# Mutating a minibinder against ribosome-binding factor A

The target was ribosome-binding factor A from Spirochaetota.

Target sequence: MPQSNVNPRKLRLAEAILHIVQSAIIFEVEHKDIHKTTFINRVEISDDKKYAKIFVVPGSSDIAKIENEIDALNKISGFFRKKIASEVKVRVVPELKFVFDAGYIKAESVLKTLNNLNNEDNPQ

Starting binder sequence: QPFPFGGAAAKKGRRFLEEIRDVVKADPLRRELYRRNFPSFIEYLRRYFGSPEEYEAFKRAFERILREA

Folding the sequences together gives this model.
Amino acid sequence: MPQSNVNPRKLRLAEAILHIVQSAIIFEVEHKDIHKTTFINRVEISDDKKYAKIFVVPGSSDIAKIENEIDALNKISGFFRKKIASEVKVRVVPELKFVFDAGYIKAESVLKTLNNLNNEDNPQ
Amino acid sequence: QPFPFGGAAAKKGRRFLEEIRDVVKADPLRRELYRRNFPSFIEYLRRYFGSPEEYEAFKRAFERILREA
Repeated sequence: MPQSNVNPRKLRLAEAILHIVQSAIIFEVEHKDIHKTTFINRVEISDDKKYAKIFVVPGSSDIAKIENEIDALNKISGFFRKKIASEVKVRVVPELKFVFDAGYIKAESVLKTLNNLNNEDNPQ
Repeated sequence: QPFPFGGAAAKKGRRFLEEIRDVVKADPLRRELYRRNFPSFIEYLRRYFGSPEEYEAFKRAFERILREA
């Protein structure tokens, strides 16, 4: 577990951001490219607390739709930052960067590719 | 506005639960991710509901979906 030595205030901020963003996606965001079932897996906050990386497990398996969703989330980051400012007492609200949860997406793509090759051609 | 959804939160919550039910049945990874986050996440969502009764109904329905999927 990589957070055995994590600053408690940083951990609380990361958890708050996660909940604020996840709930806003469900109850407040209305955007054609952002799915209500999109899941926020974890938030990493930089040591200086200026930046927050938000790891997204997308609601779609279509790569183009995933990219569109991440782009949309980043474009409305100001909306999320305003909610954070109103709900969390911090001196400076971090800049937000939404990224794919690469472990999930990469593994699924590789498995799909391997499965397709196995189904279509068996001499491997 | 303090509750952008106001009195509509129960309706938005029900629609979310309808969608998530299908997702967690089809995707065991999503089910486990929601199960891990549920305890703290569900308490945070209390703020979106106008009455304790609506919140408790939503909470129980969510728990049931995660348990049974």

All structures and binding effects described here were inferred by computation, and none was measured.

## Trial 1: N37Q

Introduced into the binder, N37Q improved the predicted affinity over the starting design, the first baseline. N37, in the binder's second helix, had rested against only the target's F39. Glutamine kept that contact, reached the target's L18, and hydrogen-bonded to the backbone of its I40 and N41. The extra methylene probably brought the amide within range of the target's strand, whose backbone offers good partners for a polar group. N37Q was carried forward into the baseline.

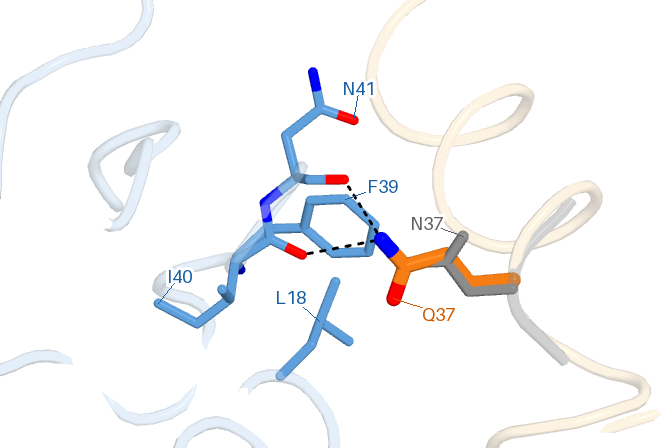
N37Q with the target's L18, F39, I40 and N41, showing the old side chain in gray, the new one in orange and target residues in blue. These views use one predicted model apiece and draw its polar contacts as dashes; some don't hold up in repeat predictions, and the text doesn't count them.

## Trial 2: L33K

With L33K, the binder was predicted to hold the target about as firmly as the baseline did. L33, a helical turn before Q37, lay against the target's F39. Lysine preserved this contact, as its long hydrocarbon stem allows, and added a hydrogen bond to the target's N41. That bond may only have repaid the cost of drawing a charge away from water. L33 was retained.

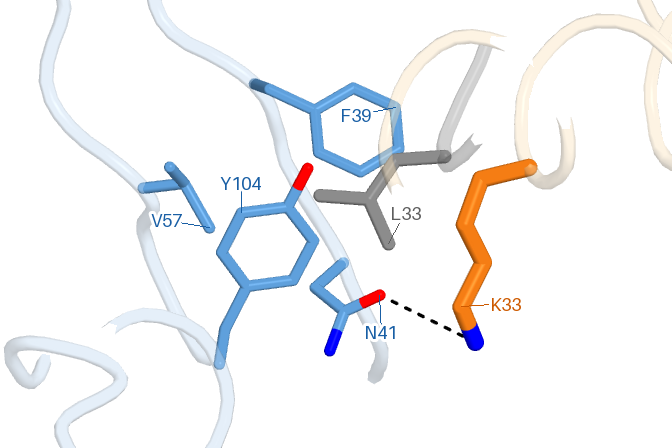
L33K beside the target's F39, N41, V57 and Y104.

## Trial 3: L33W

Binding was modelled for L33W, which weakened it. Like lysine, tryptophan touched the target's F39 and hydrogen-bonded to its N41. Elsewhere, however, the binder's Q37 lost its bonds to the backbone of the target's I40 and N41, and the binder's S40 lost its bond to the target's H19. The rigid indole seems to have been accommodated at its neighbors' expense, and the mutation was dropped.

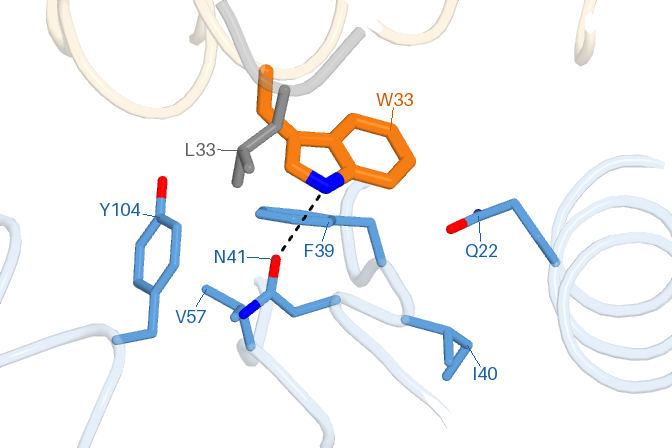
L33W among the target's Q22, F39, I40, N41, V57 and Y104.

## Trial 4: F16L

As a variant of the baseline, F16L was predicted to be a far weaker binder. F16, in the binder's first helix, had spanned the target's I26 and K36, whereas leucine reached only I26. The binder's F41 and L45 also came away from the target's S23, and Q37 lost its bond to the target's I40 backbone. These distant losses suggested that the ring helped seat the binder as a whole. F16 stayed.

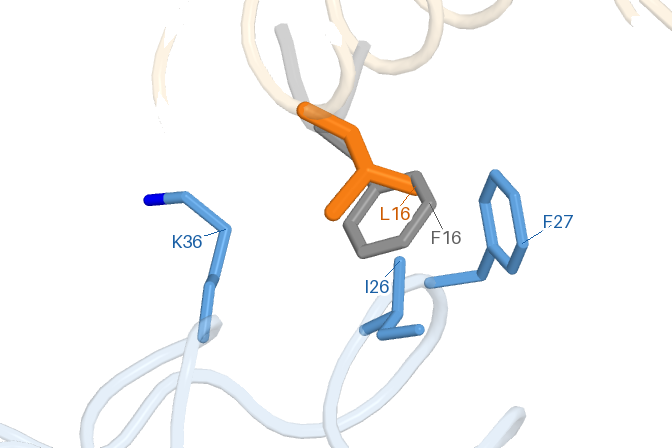
F16L near the target's I26, F27 and K36.

## Trial 5: L33F

Predicted affinity for L33F was severely compromised. Phenylalanine gave up leucine's contact with the target's F39 and lay against its N41 and Y104 instead. The binder's R30 and Q37 lost hydrogen bonds to the target backbone at T37 and I40, respectively. Both aromatic replacements had now disturbed nearby bonds, which suggested that position 33 suited a nonaromatic chain. Size alone was not the explanation, since the larger tryptophan had done less harm. The baseline kept L33.

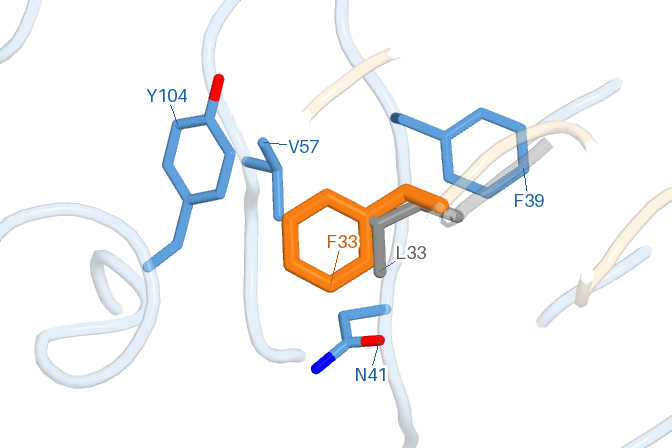
L33F with the target's F39, N41, V57 and Y104.

## Trial 6: Y44D

According to the prediction, the Y44D variant bound the target worse than the baseline. Y44, in the binder's second helix, had covered the target's H19, I20 and S23 while hydrogen-bonding to its E87. Aspartate touched and bonded to H19 alone. The binder also lost the contact of F41 and the hydrogen bond of Y48 with the target's S23, along with the bond from D27 to the target's Y104. A short carboxylate apparently could not replace a broad ring with a hydrogen-bond donor at its tip, and Y44 was kept.

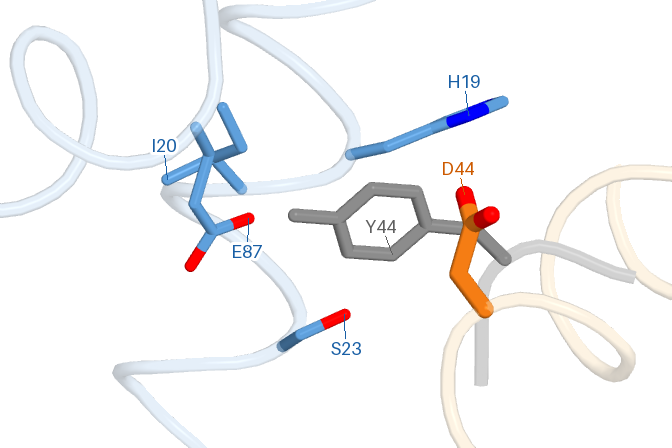
Y44D facing the target's H19, I20, S23 and E87.

## Trial 7: F16M

Placed in the binder, F16M gave a much lower predicted affinity. Methionine, like leucine, held on to the target's I26 but missed its K36. Farther away, the binder's F41 parted from the target's H19, and Y48 no longer packed against the target's E28. Hydrophobic character alone thus seemed insufficient at position 16, and the baseline was unchanged.

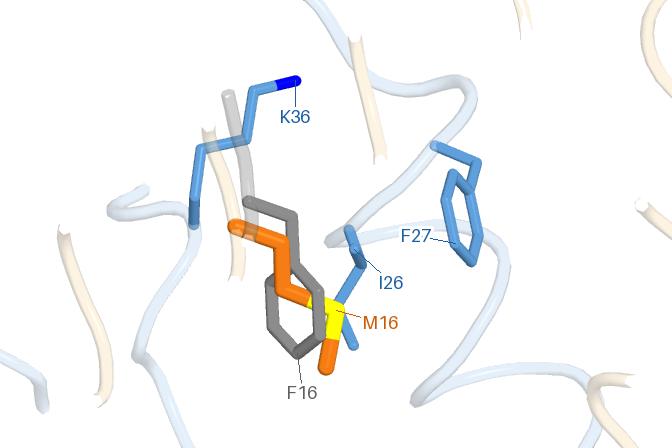
F16M next to the target's I26, F27 and K36.

## Trial 8: L45V

With L45V, the binder was expected to grip the target more firmly. L45, in the second helix, had touched the target's S23 and F27, and the shorter valine kept only F27. The binder's E19 gained a contact with the target's K36, but K12 moved close to that same positive charge. The binder also lost the bond from K12 to the target's F27 backbone, the contact of V23 with the target's T37, and the bond from D27 to the target's Y104.

These contacts did not explain the gain, although a smaller side chain may have let the surfaces settle together more comfortably. L45V joined N37Q in the baseline.

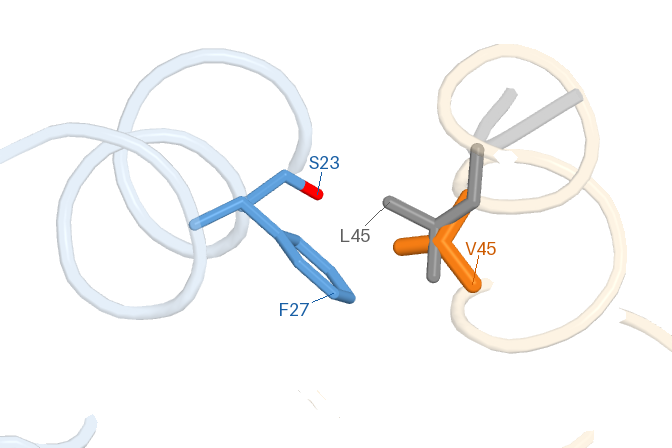
L45V against the target's S23 and F27.

## Trial 9: K12S

K12S neither helped nor hurt modelled binding. K12, in the first helix, had touched the target's F27 and formed a salt bridge with its E30, while sitting near the like charge of its K36. Serine kept only the F27 contact. Removing an attraction and a repulsion together may have left the balance even. The mutation was not adopted.

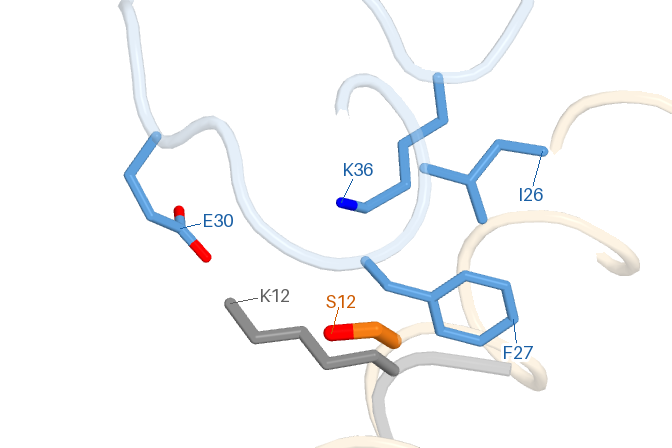
K12S among the target's I26, F27, E30 and K36.

## Trial 10: A9G

Relative to the baseline, A9G was predicted to be an equally effective binder. The methyl group of A9, in the first helix, had rested on the target's F27, which glycine scarcely reached. This small contact was probably dispensable because several other binder residues already surrounded that ring. A9 remained.

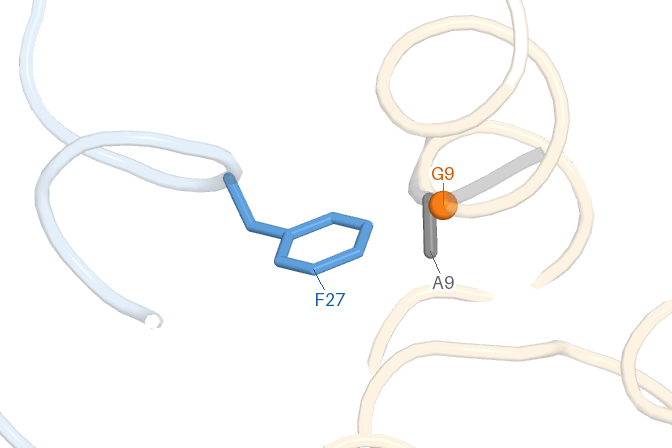
A9G beside the target's F27.

## Trial 11: F3L

Computed affinity for F3L was essentially unaltered. Position 3 lay in the binder's N-terminal loop, where neither phenylalanine nor leucine made a lasting contact with the target. The same substitution had been very costly at position 16, so the value of a ring appeared to depend on what it faced. F3 was left in place.

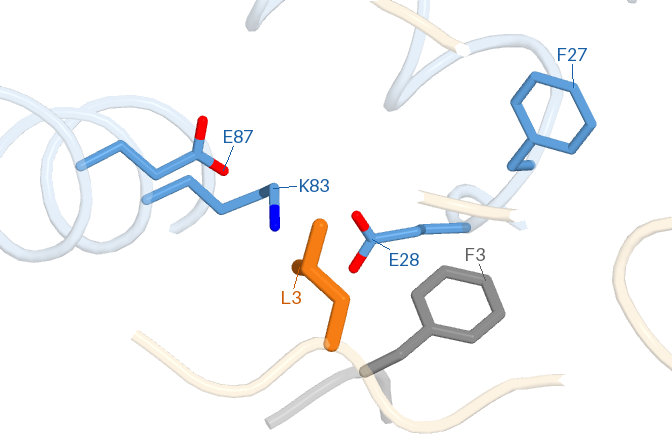
F3L with the target's F27, E28, K83 and E87.

## Trial 12: F16M

On the baseline that now included V45, the F16M variant was again predicted to bind worse, though by a smaller margin than before. This time methionine touched both I26 and K36 of the target, as phenylalanine had. The binder's K12 even regained its bond to the target's F27 backbone and moved away from K36. The contacts therefore did not account for the loss. A flat, rigid ring may simply have filled this space better than a flexible chain touching the same residues. F16 was retained.

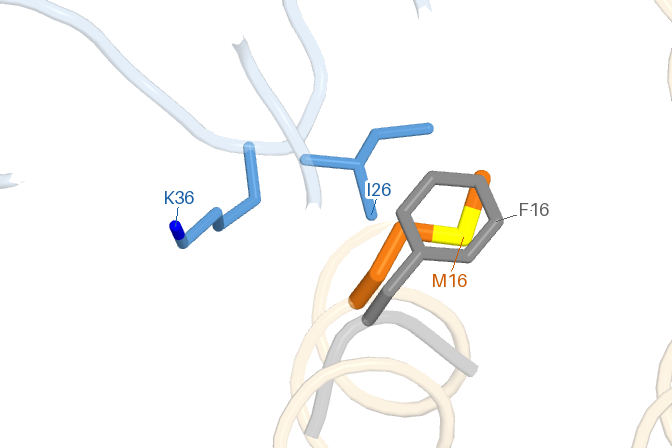
F16M alongside the target's I26 and K36.

## Trial 13: R30L

Introduced into the binder, R30L conserved the predicted affinity. R30, early in the second helix, had hydrogen-bonded to the backbone of the target's T37 and P58 and leaned on its V57. Leucine could not make those bonds, but packed against the target's F39 as well as V57. Meanwhile, the binder's V23 recovered its contact with the target's T37, and E19 left the target's K36. Added nonpolar packing plausibly offset the lost bonds. The baseline kept R30.

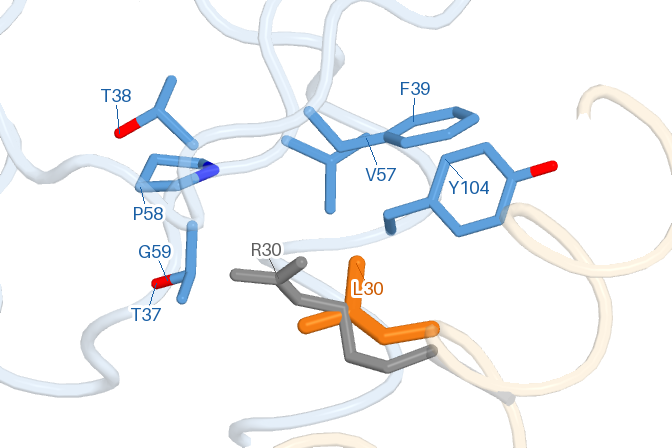
R30L near the target's T37, F39, V57 and P58.

## Trial 14: E19L

Carrying E19L, the binder held the target about as firmly in the prediction. E19, in the first helix, had lain against the target's K36 without forming a salt bridge. Leucine touched both K36 and the target's T37, but the binder's F16 lost its own contact with K36. Packing seemed to have been redistributed with no net benefit, and E19 stayed.

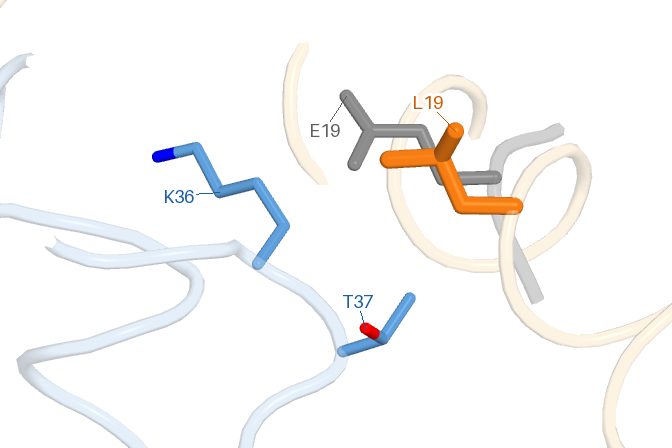
E19L beside the target's K36 and T37.

## Trial 15: Y34W

Binding was computed for Y34W, which strengthened it. Y34, in the second helix, had rested on the target's F39 and hydrogen-bonded to its T37 backbone. Tryptophan gave up that bond but spread across the target's Q22, I26 and F39, bridging a helix and a strand. The binder's V23 also regained the target's T37, and F58, in the third helix, reached the target's F27.

The wider nonpolar surface probably outweighed the lost bond. Tryptophan thus appeared to have room here, although it had disrupted the interface at neighboring position 33. Y34W was carried forward with N37Q and L45V.

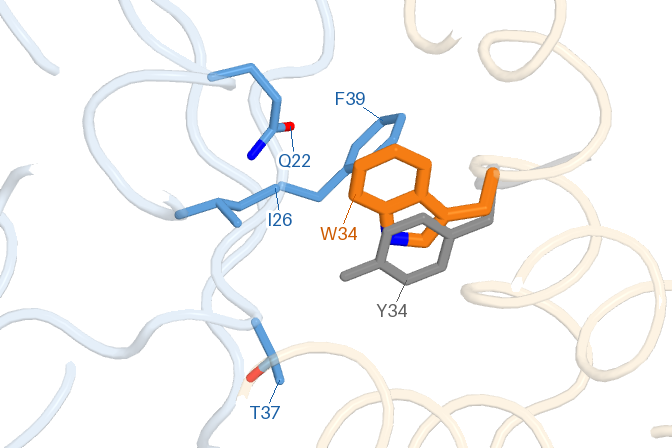
Y34W with the target's Q22, I26, T37 and F39.

## Trial 16: L29N

As a variant of the new baseline, L29N was an equally good binder in the model. L29, at the start of the second helix, had packed against the target's Y104, which the polar asparagine only grazed. That contact apparently contributed little, and the mutation was not kept.

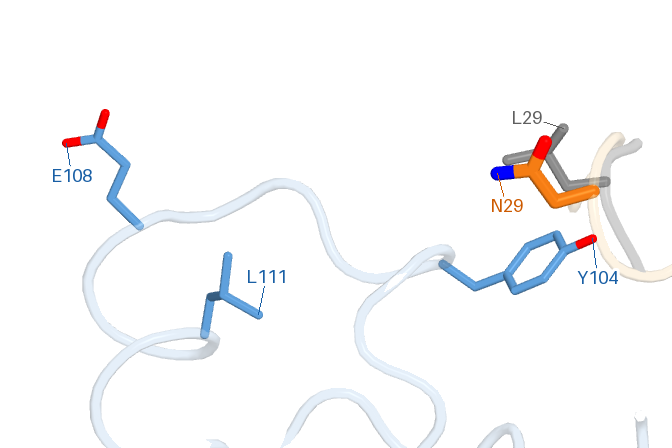
L29N near the target's Y104, E108 and L111.

## Trial 17: L29Y

Predicted affinity for L29Y was about unchanged. Tyrosine lay against the target's Y104, as leucine had, and found no further partners. Since neither loosening this contact nor supplying an aromatic ring had mattered, position 29 looked like a tolerant edge of the interface. L29 remained.

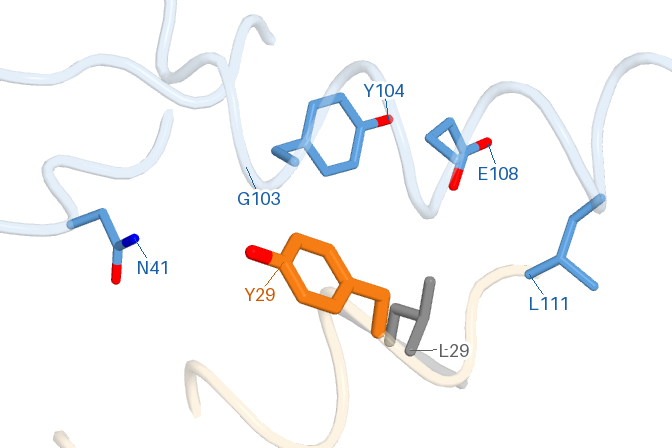
L29Y beside the target's Y104, with N41, E108 and L111 also drawn.

## Trial 18: F16P

By the prediction, the F16P variant bound less well than the baseline. Proline lost phenylalanine's contact with the target's K36 and hardly reached its I26, while the binder's K12 stopped packing against the target's F27. Proline also lacks the backbone NH that a helix needs for hydrogen bonding, so it may have strained the first helix. As with leucine and methionine, the missing aromatic surface was a likely cause, and F16 was kept.

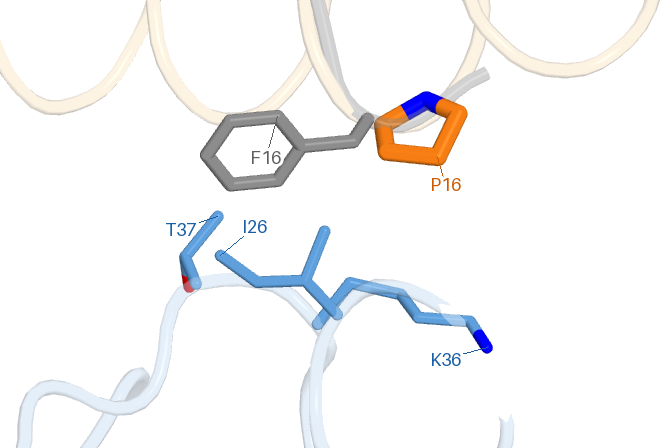
F16P facing the target's I26, K36 and T37.

## Trial 19: R15F

Substituted into the binder, R15F left the expected affinity about the same. R15, in the first helix, had only brushed the target's K36, whereas phenylalanine packed against it. As with E19L, nonpolar contact with this lysine brought no clear gain, perhaps because a flexible surface side chain offers little to bury. R15 was retained.

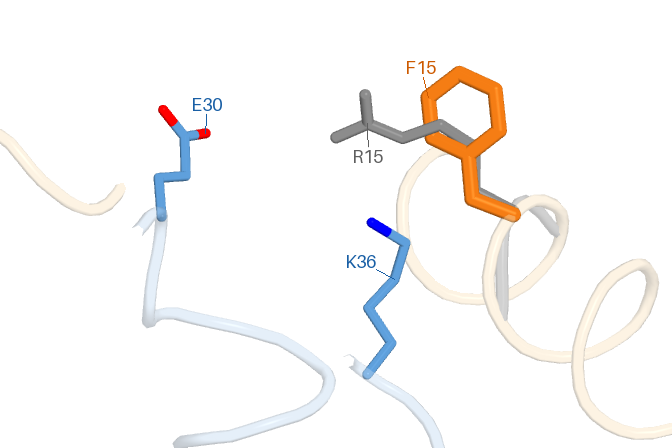
R15F next to the target's E30 and K36.

## The best design

The best design combined Y34W/N37Q/L45V. It was predicted to bind far better than the starting design, and its interface was modelled with confidence.

Final binder sequence: QPFPFGGAAAKKGRRFLEEIRDVVKADPLRRELWRRQFPSFIEYVRRYFGSPEEYEAFKRAFERILREA

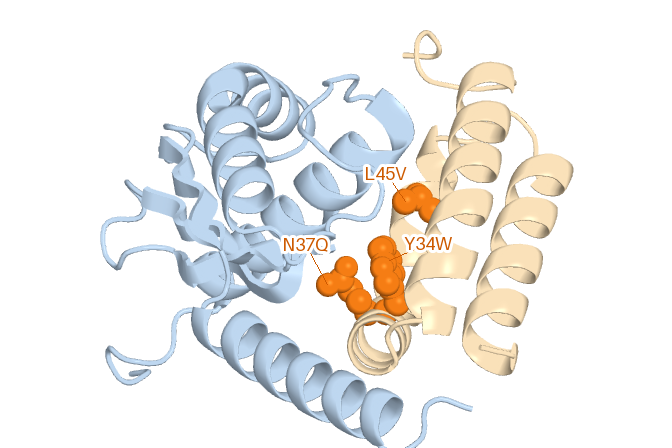
The whole final complex, with the target in pale blue, the binder in pale orange and the side chains that differ from the start as orange spheres.

## What this target wants from a binder

The predictions favored a second helix that lay across the target's helix from L18 to E28 and its strand from F39 to N41. On the binder, they favored a broad aromatic at position 34 to bridge those surfaces, and glutamine at 37 to reach the strand's backbone. Tyrosine suited position 44, covering the target's H19, I20 and S23 and bonding to its E87, while the compact valine suited position 45 against the target's F27. In the first helix, phenylalanine at 16, facing the target's I26 and K36, was predicted to outperform every replacement tried. The binder's S40, F41, R47, Y48 and F49 also lined the interface, but their individual importance was untested.

The computed outcomes argued against replacing the binder's F16 with leucine, methionine or proline, against aspartate at 44, and against aromatic rings at 33, where leucine or lysine fitted. Binder positions 3, 9, 12, 15, 19, 29 and 30 tolerated the substitutions tried without a predicted gain. Overall, the predictions favored side chains shaped to their sites that left neighboring interactions largely intact, and an added contact alone was no guarantee of improvement.